Point mutations in a nanobody directed at a DUF2442 domain-containing protein

The starting design was a 125-residue nanobody (VHH), modelled against a DUF2442 domain-containing protein from the Terrabacteria group. All structures were computed, and the effect of each mutation was judged from those models rather than measured. Residues are numbered sequentially along each chain, not by an antibody scheme.

Target sequence: MTISTSSDALAHPRAATVTVEASSLRVAVEDGREISVPLAWFDWLAKATDDQRRDFTLIGGGAGIWWEALDDGISVPRLFGLPEDI

Starting nanobody sequence: QVQLVESGGGSVQAGGSLRLSCVASGDTSSINALGWFRQAPGKEREGVAALSRSSGNTYYADSVKGRFTVSLDNAKNTVYLQMNSLKPEDTALYYCAAFILGTEGPSYGTFKLYWGQGTQVTVSA

Structure prediction before any mutation:
Amino acid sequence: MTISTSSDALAHPRAATVTVEASSLRVAVEDGREISVPLAWFDWLAKATDDQRRDFTLIGGGAGIWWEALDDGISVPRLFGLPEDI
Amino acid sequence: QVQLVESGGGSVQAGGSLRLSCVASGDTSSINALGWFRQAPGKEREGVAALSRSSGNTYYADSVKGRFTVSLDNAKNTVYLQMNSLKPEDTALYYCAAFILGTEGPSYGTFKLYWGQGTQVTVSA
């Protein structure tokens, strides 16, 4: 059985670009995938102002999106239904 | 709650080595990953290295790859950062961090970070 390096990359998505839209969070991943999820999935983010929502940093090379002022973050693999991992 | 205590910081000449330790206590069973951040004066805190408890996967910032190694002793709830070939730009306050995932409903995919007080690393030319 042969396992390709591309299947390993798909199992460990890393955010390249994160865009906060009016009602959704859009995440482009380094492997070329993109996902958009409702802000309402994360009530702490949905309650925040537009400036607060845009004030994030990428951590773990893009494995996490961290909002320091909101004291919360989002795991990128878990957006894709994958186990959390760094 | 989780408590994190760093140690092992100090002063060293460029090219030298240091080993940082961080002991986690309290509700440590909820920790999914442990790692290290650093903050130099006037700069934002940046991720340095991290290790997943469940998979053993590691992350390193590009600026430290090949020089720093993160490791974990699960029995002691202790994460280490071995820092070799130190450079003046590595001078910073180094923080241990614990990564804890949310496991329920609307919190699915959410995580929290917990921080230690930091340990100073100073690298002179």
């Amino acid at each position: 059985m042969t396992i390709s390096t591309s299947s390993d990359a798909l199992a460990h998505p890393r955010a390249a670009t994160v865009t906060v839209e009016a009602s959704s969070l859009r995440v482009a991943v380094e492997d070329g995938r993109e996902i958009s999820v409702p802000l309402a999935w994360f009530d702490w983010l949905a309650k925040a102002t537009d400036d607060q929502r845009r004030d994030f940093t990428l951590i773990g090379g893009g494995a996490g999106i961290w909002w320091e002022a909101l004291d919360d973050g989002i795991s990128v693999p878990r957006l894709f239904g994958l186990p959390e991992d760094i | 709650q989780v408590q994190l205590v760093e140690s092992g910081g100090g002063s060293v000449q460029a090219g030298g080595s240091l080993r940082l330790s961080c002991v986690a206590s309290g509700d440590t069973s909820s920790i999914n990953a442990l790692g290290w951040f650093r903050q130099a004066p006037g700069k934002e805190r940046e991720g340095v290295a991290a290790l997943s408890r469940s998979s053993g996967n590691t992350y390193y910032a590009d600026s430290v790859k090949g020089r720093f190694t993160v490791s974990l002793d699960n029995a002691k709830n202790t994460v280490y950062l071995q820092m070799n070939s130190l450079k003046p730009e590595d001078t910073a306050l180094y923080y241990c961090a614990a990564f804890i995932l949310g496991t329920e409903g609307p919190s699915y995919g959410t995580f929290k970070l917990y921080w230690g007080q930091g340990t100073q690393v100073t690298v002179s030319a």

The nanobody sat with its CDR3 loop along a strand of the target. Backbone hydrogen bonds joined binder Gly109 to target Ser75 and binder Phe111 to target Gly73, and the Phe111 side chain lay among target Ile59, Gly64, Trp66, Gly73, Ile74 and Ser75. Nearby, binder Leu113 rested on target Trp66 and binder Lys112 formed a salt bridge with target Asp72. CDR2 met the end of the target chain, where binder Ser55 and Asn57 hydrogen-bonded to target Asp85, and binder Tyr59 touched target Gly60, Gly61 and Ile86. From the framework, binder Phe37 contacted target Ile59 and binder Arg45 paired with target Glu68. This design served as the current lead until a mutant improved on it.

1. L113Y made the modelled interaction far weaker than in the starting design. Leucine at this CDR3 position had rested against the indole ring of target Trp66. With tyrosine, the complex could not be modelled with confidence, so no new contacts could be assigned. The longer, rigid side chain may have been hard to accommodate.

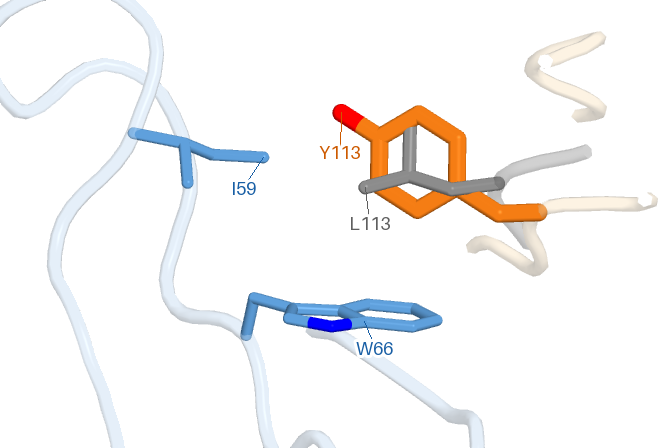
L113Y beside target Ile59 and Trp66, with the old side chain in gray, the new one in orange and target residues in blue. Dashes in these pictures mark polar contacts in a single prediction; the text counts only contacts that most of the models share.

2. L113D gave a much poorer predicted binder, with no reliable placement on the target. Aspartate is close to leucine in shape but carries a negative charge. The mutation probably traded a hydrophobic contact with target Trp66 for a group that is costly to remove from water.

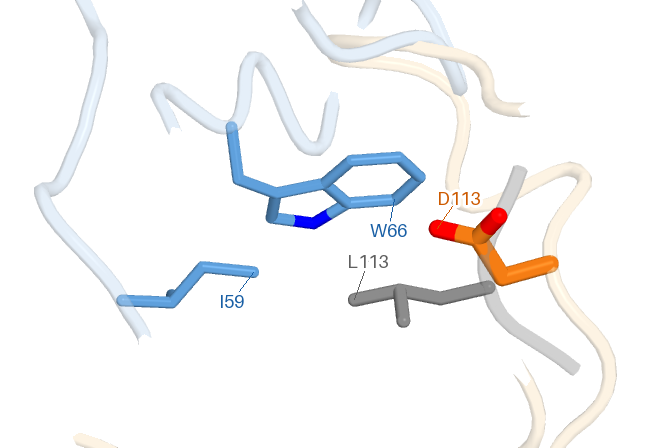
L113D laid onto the starting design's pose, near target Ile59 and Trp66.

3. With L113F, the modelled interaction again became much weaker, and the binding arrangement was uncertain. Phenylalanine is hydrophobic like leucine and lacks the hydroxyl of tyrosine. This suggested that hydrophobicity alone was not enough beside target Trp66, and that size or shape also mattered.

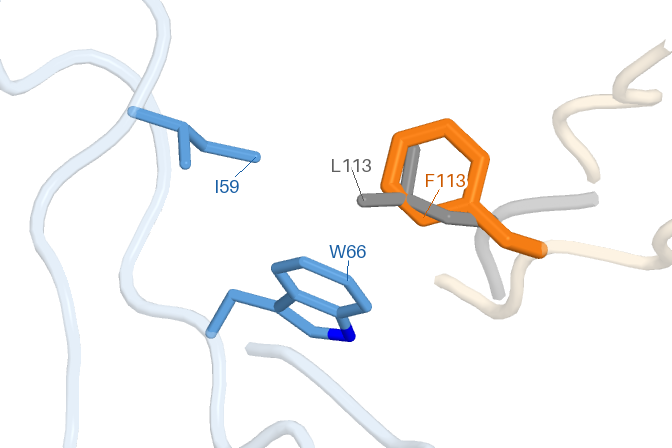
L113F shown with target Ile59 and Trp66.

4. F111Y was a far poorer predicted binder than the current lead. The original CDR3 phenylalanine had fitted between target Ile59, Trp66 and the strand running from Gly73 to Ser75. The mutant yielded no trustworthy complex. Tyrosine adds only a hydroxyl, so the site may have lacked either room or a polar partner for it.

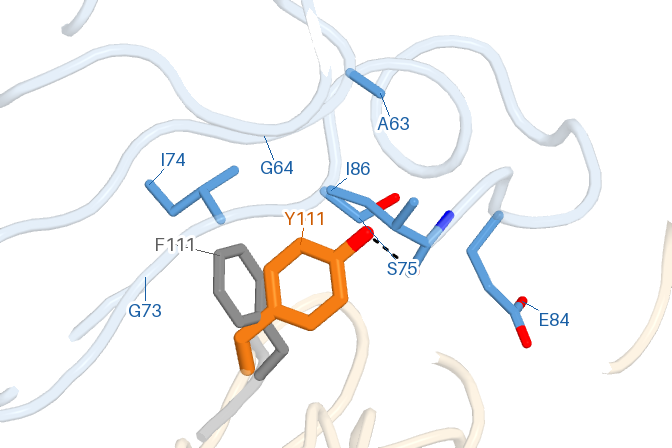
F111Y among target Ala63, Gly64, Gly73, Ile74, Ser75, Glu84 and Ile86.

5. F111W also weakened the modelled interaction greatly, leaving the nanobody's position in doubt. Tryptophan kept the aromatic character but added a second ring. The space bordered by target Gly64 and Ile74, which had held phenylalanine, was plausibly too confined for it.

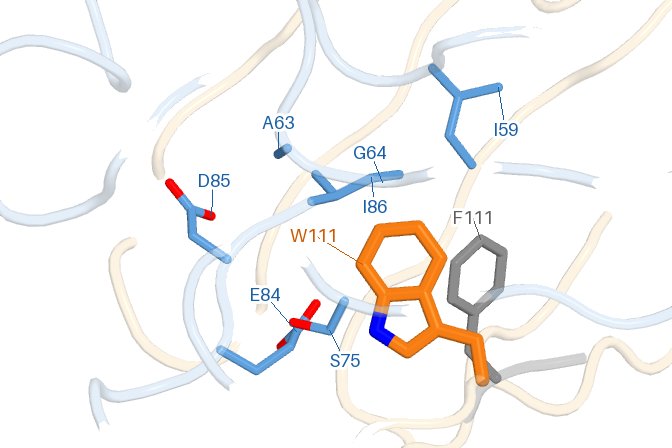
F111W with target Ile59, Ala63, Gly64, Ser75 and Glu84 to Ile86.

6. S52R, in CDR2, produced a much poorer predicted binder. The serine had only grazed target Asp85 and Ile86. Arginine lay against Asp85 and hydrogen-bonded to its backbone, while binder Phe99 gained a contact with target Ile86. These added contacts did not explain the decline. Although the arginine was next to an acidic residue, no salt bridge appeared.

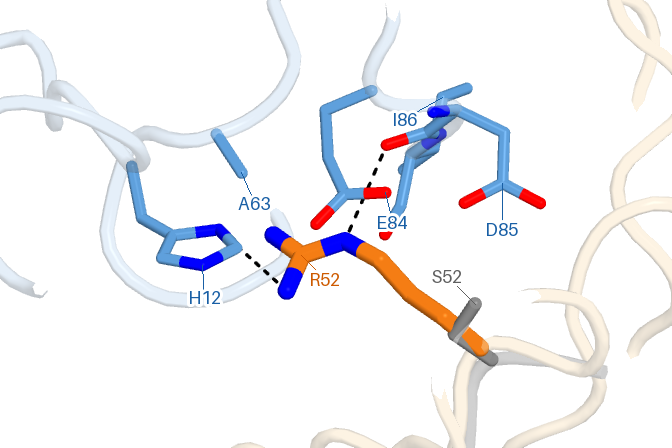
S52R near target His12, Ala63, Glu84, Asp85 and Ile86.

7. Under F111N, the modelled interaction was far weaker and no dependable arrangement emerged. A small polar amide replaced the ring that had contacted target Ile59, Trp66 and Ile74. It would be expected to cover less of this nonpolar surface and to need hydrogen-bond partners that those side chains could not readily supply.

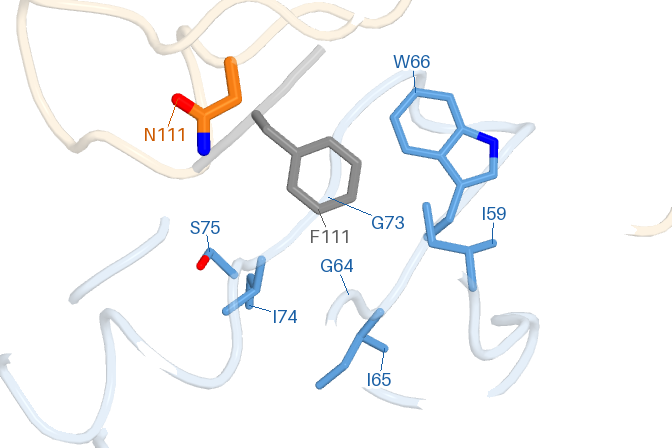
F111N laid onto the starting design's pose, with target Ile59, Gly64 to Trp66 and Gly73 to Ser75.

8. F111V was likewise a much poorer predicted binder, and its fit to the target was unresolved. Valine is nonpolar and common in strands, but it is short. It probably could not span the surface from target Ile59 to Ser75 as the phenylalanine ring had done.

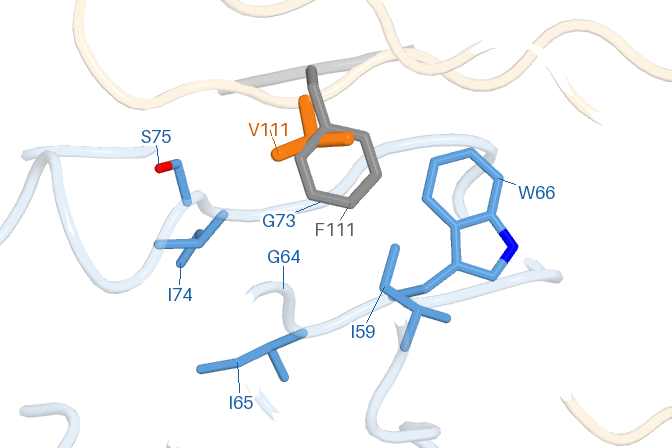
F111V alongside target Ile59, Gly64 to Trp66 and Gly73 to Ser75.

9. L113P made the modelled interaction much weaker, with no credible complex to inspect. Proline has less reach than the leucine that had touched target Trp66, lacks a backbone NH and restricts the chain. It may also have distorted the adjoining stretch of CDR3 that paired with the target strand.

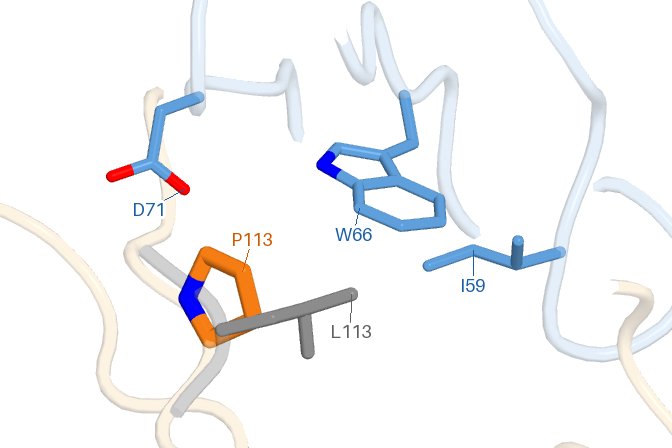
L113P next to target Ile59, Trp66 and Asp71.

10. F111E resulted in a far poorer predicted binder, again without a reliable model of the complex. Glutamate would place a negative charge where the ring had met target Ile59, Trp66 and Ile74. Together with the other substitutions here, this pointed to a site that required both the nonpolar character and the dimensions of phenylalanine.

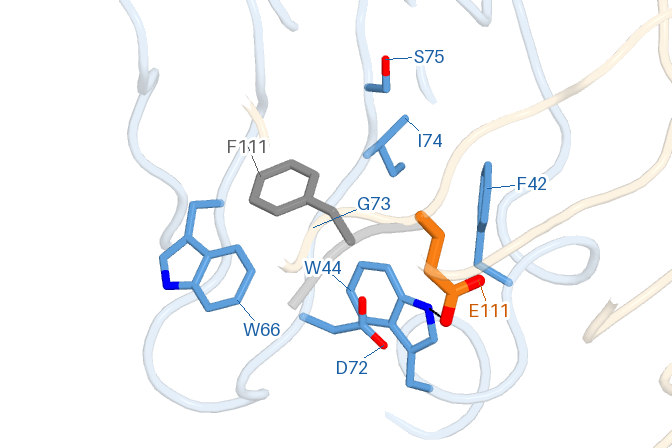
F111E with target Phe42, Trp44, Trp66 and Asp72 to Ser75.

11. G109Y made the modelled interaction far stronger. The CDR3 glycine had offered only a backbone hydrogen bond to target Ser75. Tyrosine kept that bond and laid its side chain against target Trp41, Phe42, Arg78 and Leu79. In addition, binder Pro106 came into contact with target Trp41, and binder Tyr108 gained a backbone hydrogen bond to target Arg78. The ring appeared to fill a largely hydrophobic site that glycine had left vacant, and may have helped settle the surrounding loop. This mutant became the current lead, and the following mutations were made on it.

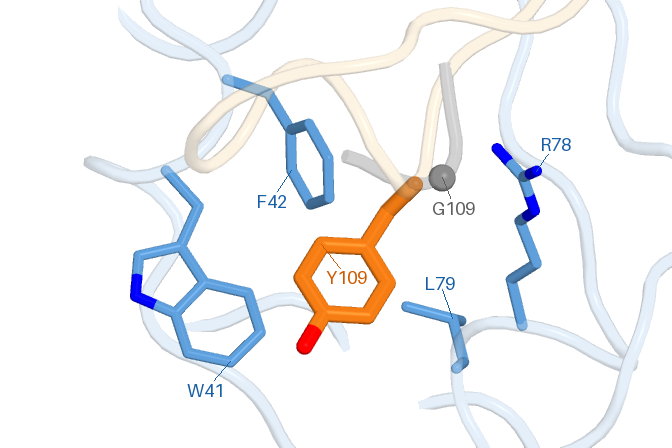
G109Y shown with target Trp41, Phe42, Arg78 and Leu79.

12. N57S was a poorer predicted binder than the G109Y lead. The CDR2 asparagine had both hydrogen-bonded to target Asp85 and lain against it. Serine preserved a hydrogen bond but lost the packing, which suggested that the longer side chain contributed through its fit as well as its polarity.

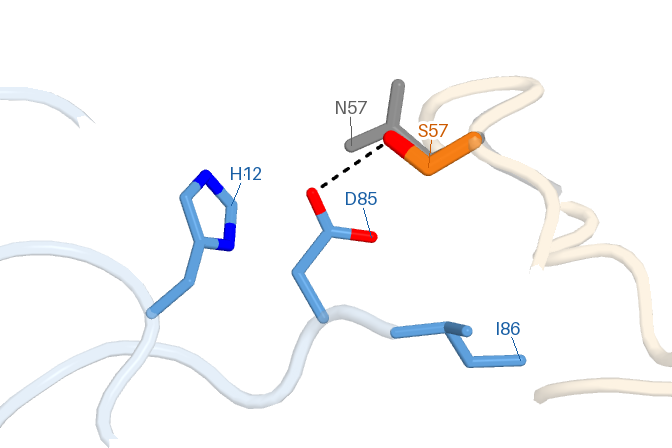
N57S beside target His12, Asp85 and Ile86.

13. P106L left the modelled interaction essentially unchanged. Proline and leucine at this CDR3 position both touched target Trp41, so either nonpolar side chain seemed adequate for the contact. With no clear gain, the current lead kept its proline.

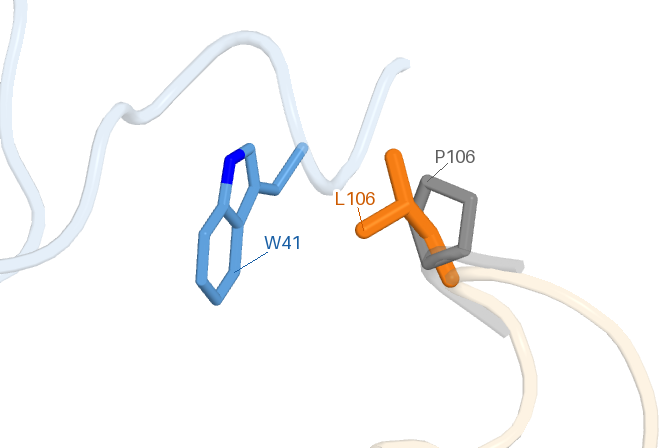
P106L next to target Trp41.

14. L113F, now tested in the G109Y background, gave a much poorer predicted binder than the current lead. This time the contacts could be examined. Phenylalanine retained the contact with target Trp66 and also reached target Ile59, but binder Tyr59 lost its contacts with target Gly60 and Gly61. The larger ring may have shifted the nanobody, gaining locally at the expense of CDR2.

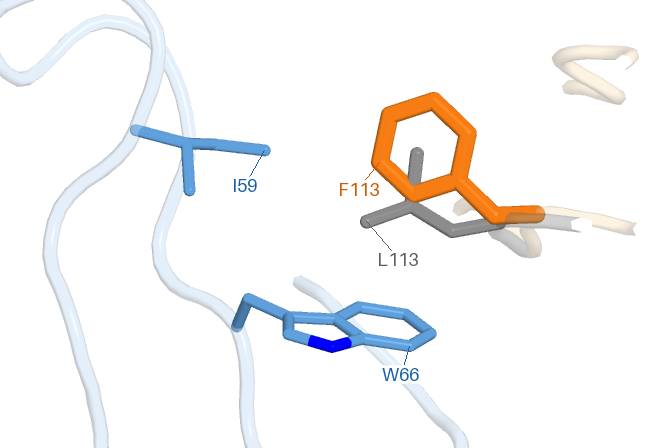
L113F in the G109Y background, with target Ile59 and Trp66.

15. With L101F, predicted binding was about the same as for the current lead. The CDR3 leucine had lain against target Arg78 and Glu84, and phenylalanine kept both contacts while extending to target Ser75. The position evidently had room for a ring, but the extra contact brought no clear benefit and the mutation was not carried forward.

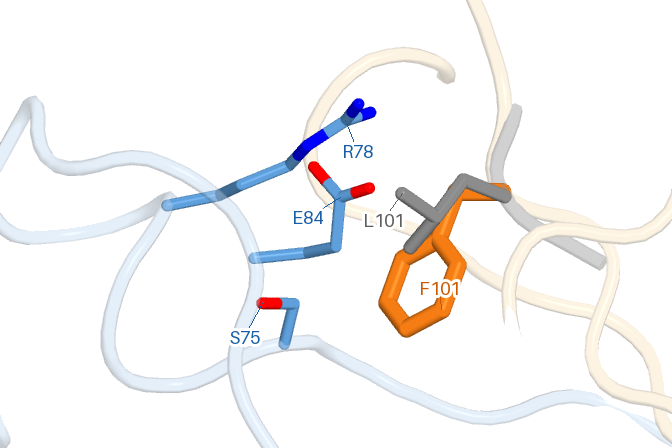
L101F with target Ser75, Arg78 and Glu84.

16. L113Y, repeated on the current lead, made the modelled interaction far weaker. Tyrosine still touched target Trp66, as leucine had. However, binder Phe37 separated from target Ile59, and binder Tyr59 from target Gly60 and Gly61. As with phenylalanine, the losses suggested that an aromatic ring here held other parts of the nanobody away from the target.

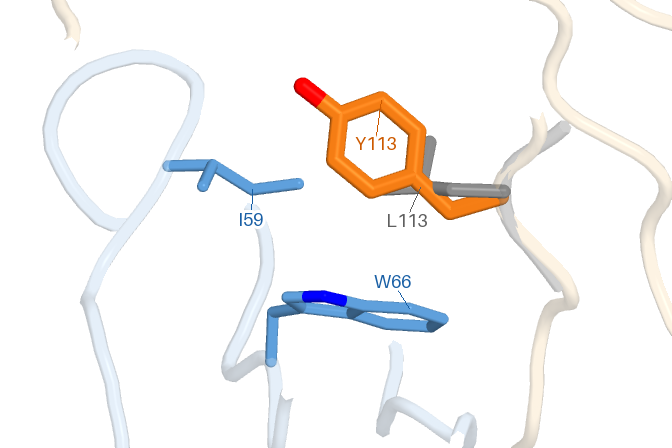
L113Y in the G109Y background, beside target Ile59 and Trp66.

17. Y109N yielded a poorer predicted binder. Asparagine kept the backbone bond to target Ser75 and the contacts with target Phe42, Arg78 and Leu79, but no longer reached target Trp41. CDR2 also changed: binder Ser52 gained a hydrogen bond to target Asp85, binder Asn57 lost both its bond and its packing there, and binder Tyr59 left target Ile86. A small amide was probably a poor match for the hydrophobic site.

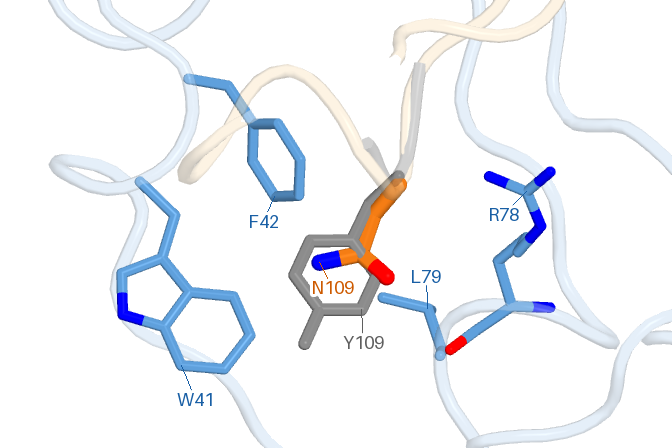
Y109N among target Trp41, Phe42, Arg78 and Leu79.

18. After Y109M, the modelled interaction was also weaker than in the current lead. Methionine touched the same target residues as tyrosine, including Trp41, and kept the backbone bond to target Ser75. The only contact lost was the packing of binder Asn57 on target Asp85. The local contacts therefore did not account for the result, although a flat, rigid ring may fit the site better than a flexible chain.

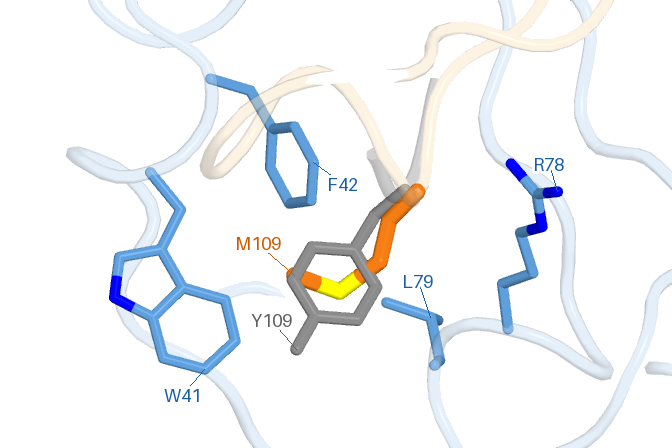
Y109M with target Trp41, Phe42, Arg78 and Leu79.

19. F99M gave a better predicted binder. At this position near the start of CDR3, methionine lay against target Glu84 just as phenylalanine had. The new contact was elsewhere, between binder framework residue Trp115 and target Trp66. The slimmer, more flexible side chain may have let the nanobody settle closer, an indirect effect that the contacts alone could not establish. The mutation was kept in the current lead.

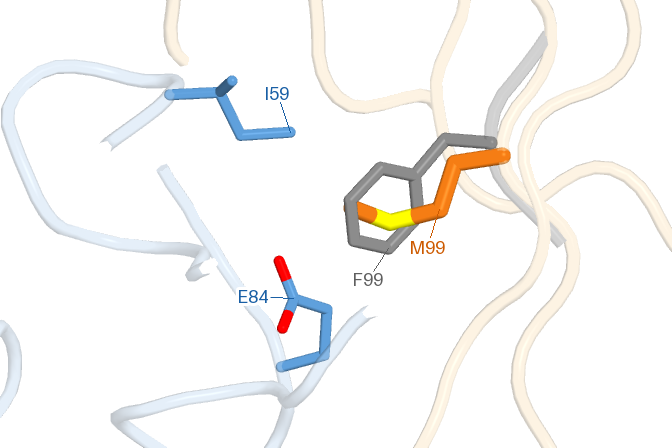
F99M near target Ile59 and Glu84.

The best design overall was F99M+G109Y. It was a far better predicted binder than the starting nanobody, and its interface was modelled with confidence.

Final nanobody sequence: QVQLVESGGGSVQAGGSLRLSCVASGDTSSINALGWFRQAPGKEREGVAALSRSSGNTYYADSVKGRFTVSLDNAKNTVYLQMNSLKPEDTALYYCAAMILGTEGPSYYTFKLYWGQGTQVTVSA

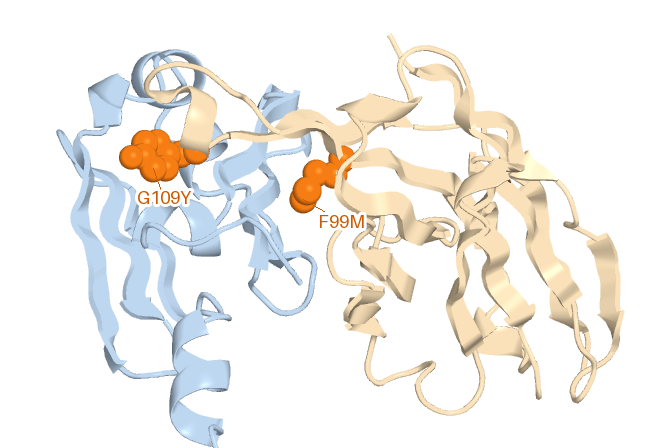
The whole F99M+G109Y complex, with the target in pale blue, the binder in pale orange and the side chains that differ from the start as orange spheres.

For this target, the predictions favored a CDR3 that paired its backbone with target Gly73 and Ser75 and filled the neighboring hydrophobic sites with closely matched side chains. Binder position 109 did best with tyrosine against target Trp41, Phe42, Arg78 and Leu79. Position 111 needed phenylalanine among target Ile59, Trp66 and Ile74, and position 113 needed the medium-sized aliphatic leucine against target Trp66. Methionine was preferred to phenylalanine at binder position 99, while positions 101 and 106 each tolerated the other nonpolar residue tested.

Around this core, the models favored asparagine over serine at binder position 57, facing target Asp85. The salt bridges from binder Arg45 to target Glu68 and from binder Lys112 to target Asp72 were present in both the starting and final designs, but were not tested by mutation. The predictions argued against larger, smaller or polar replacements at binder position 111, against aromatic rings, aspartate or proline at 113, and against arginine at 52. Extra contacts helped most where they filled vacant hydrophobic space, and did not make up for disturbing the fit elsewhere.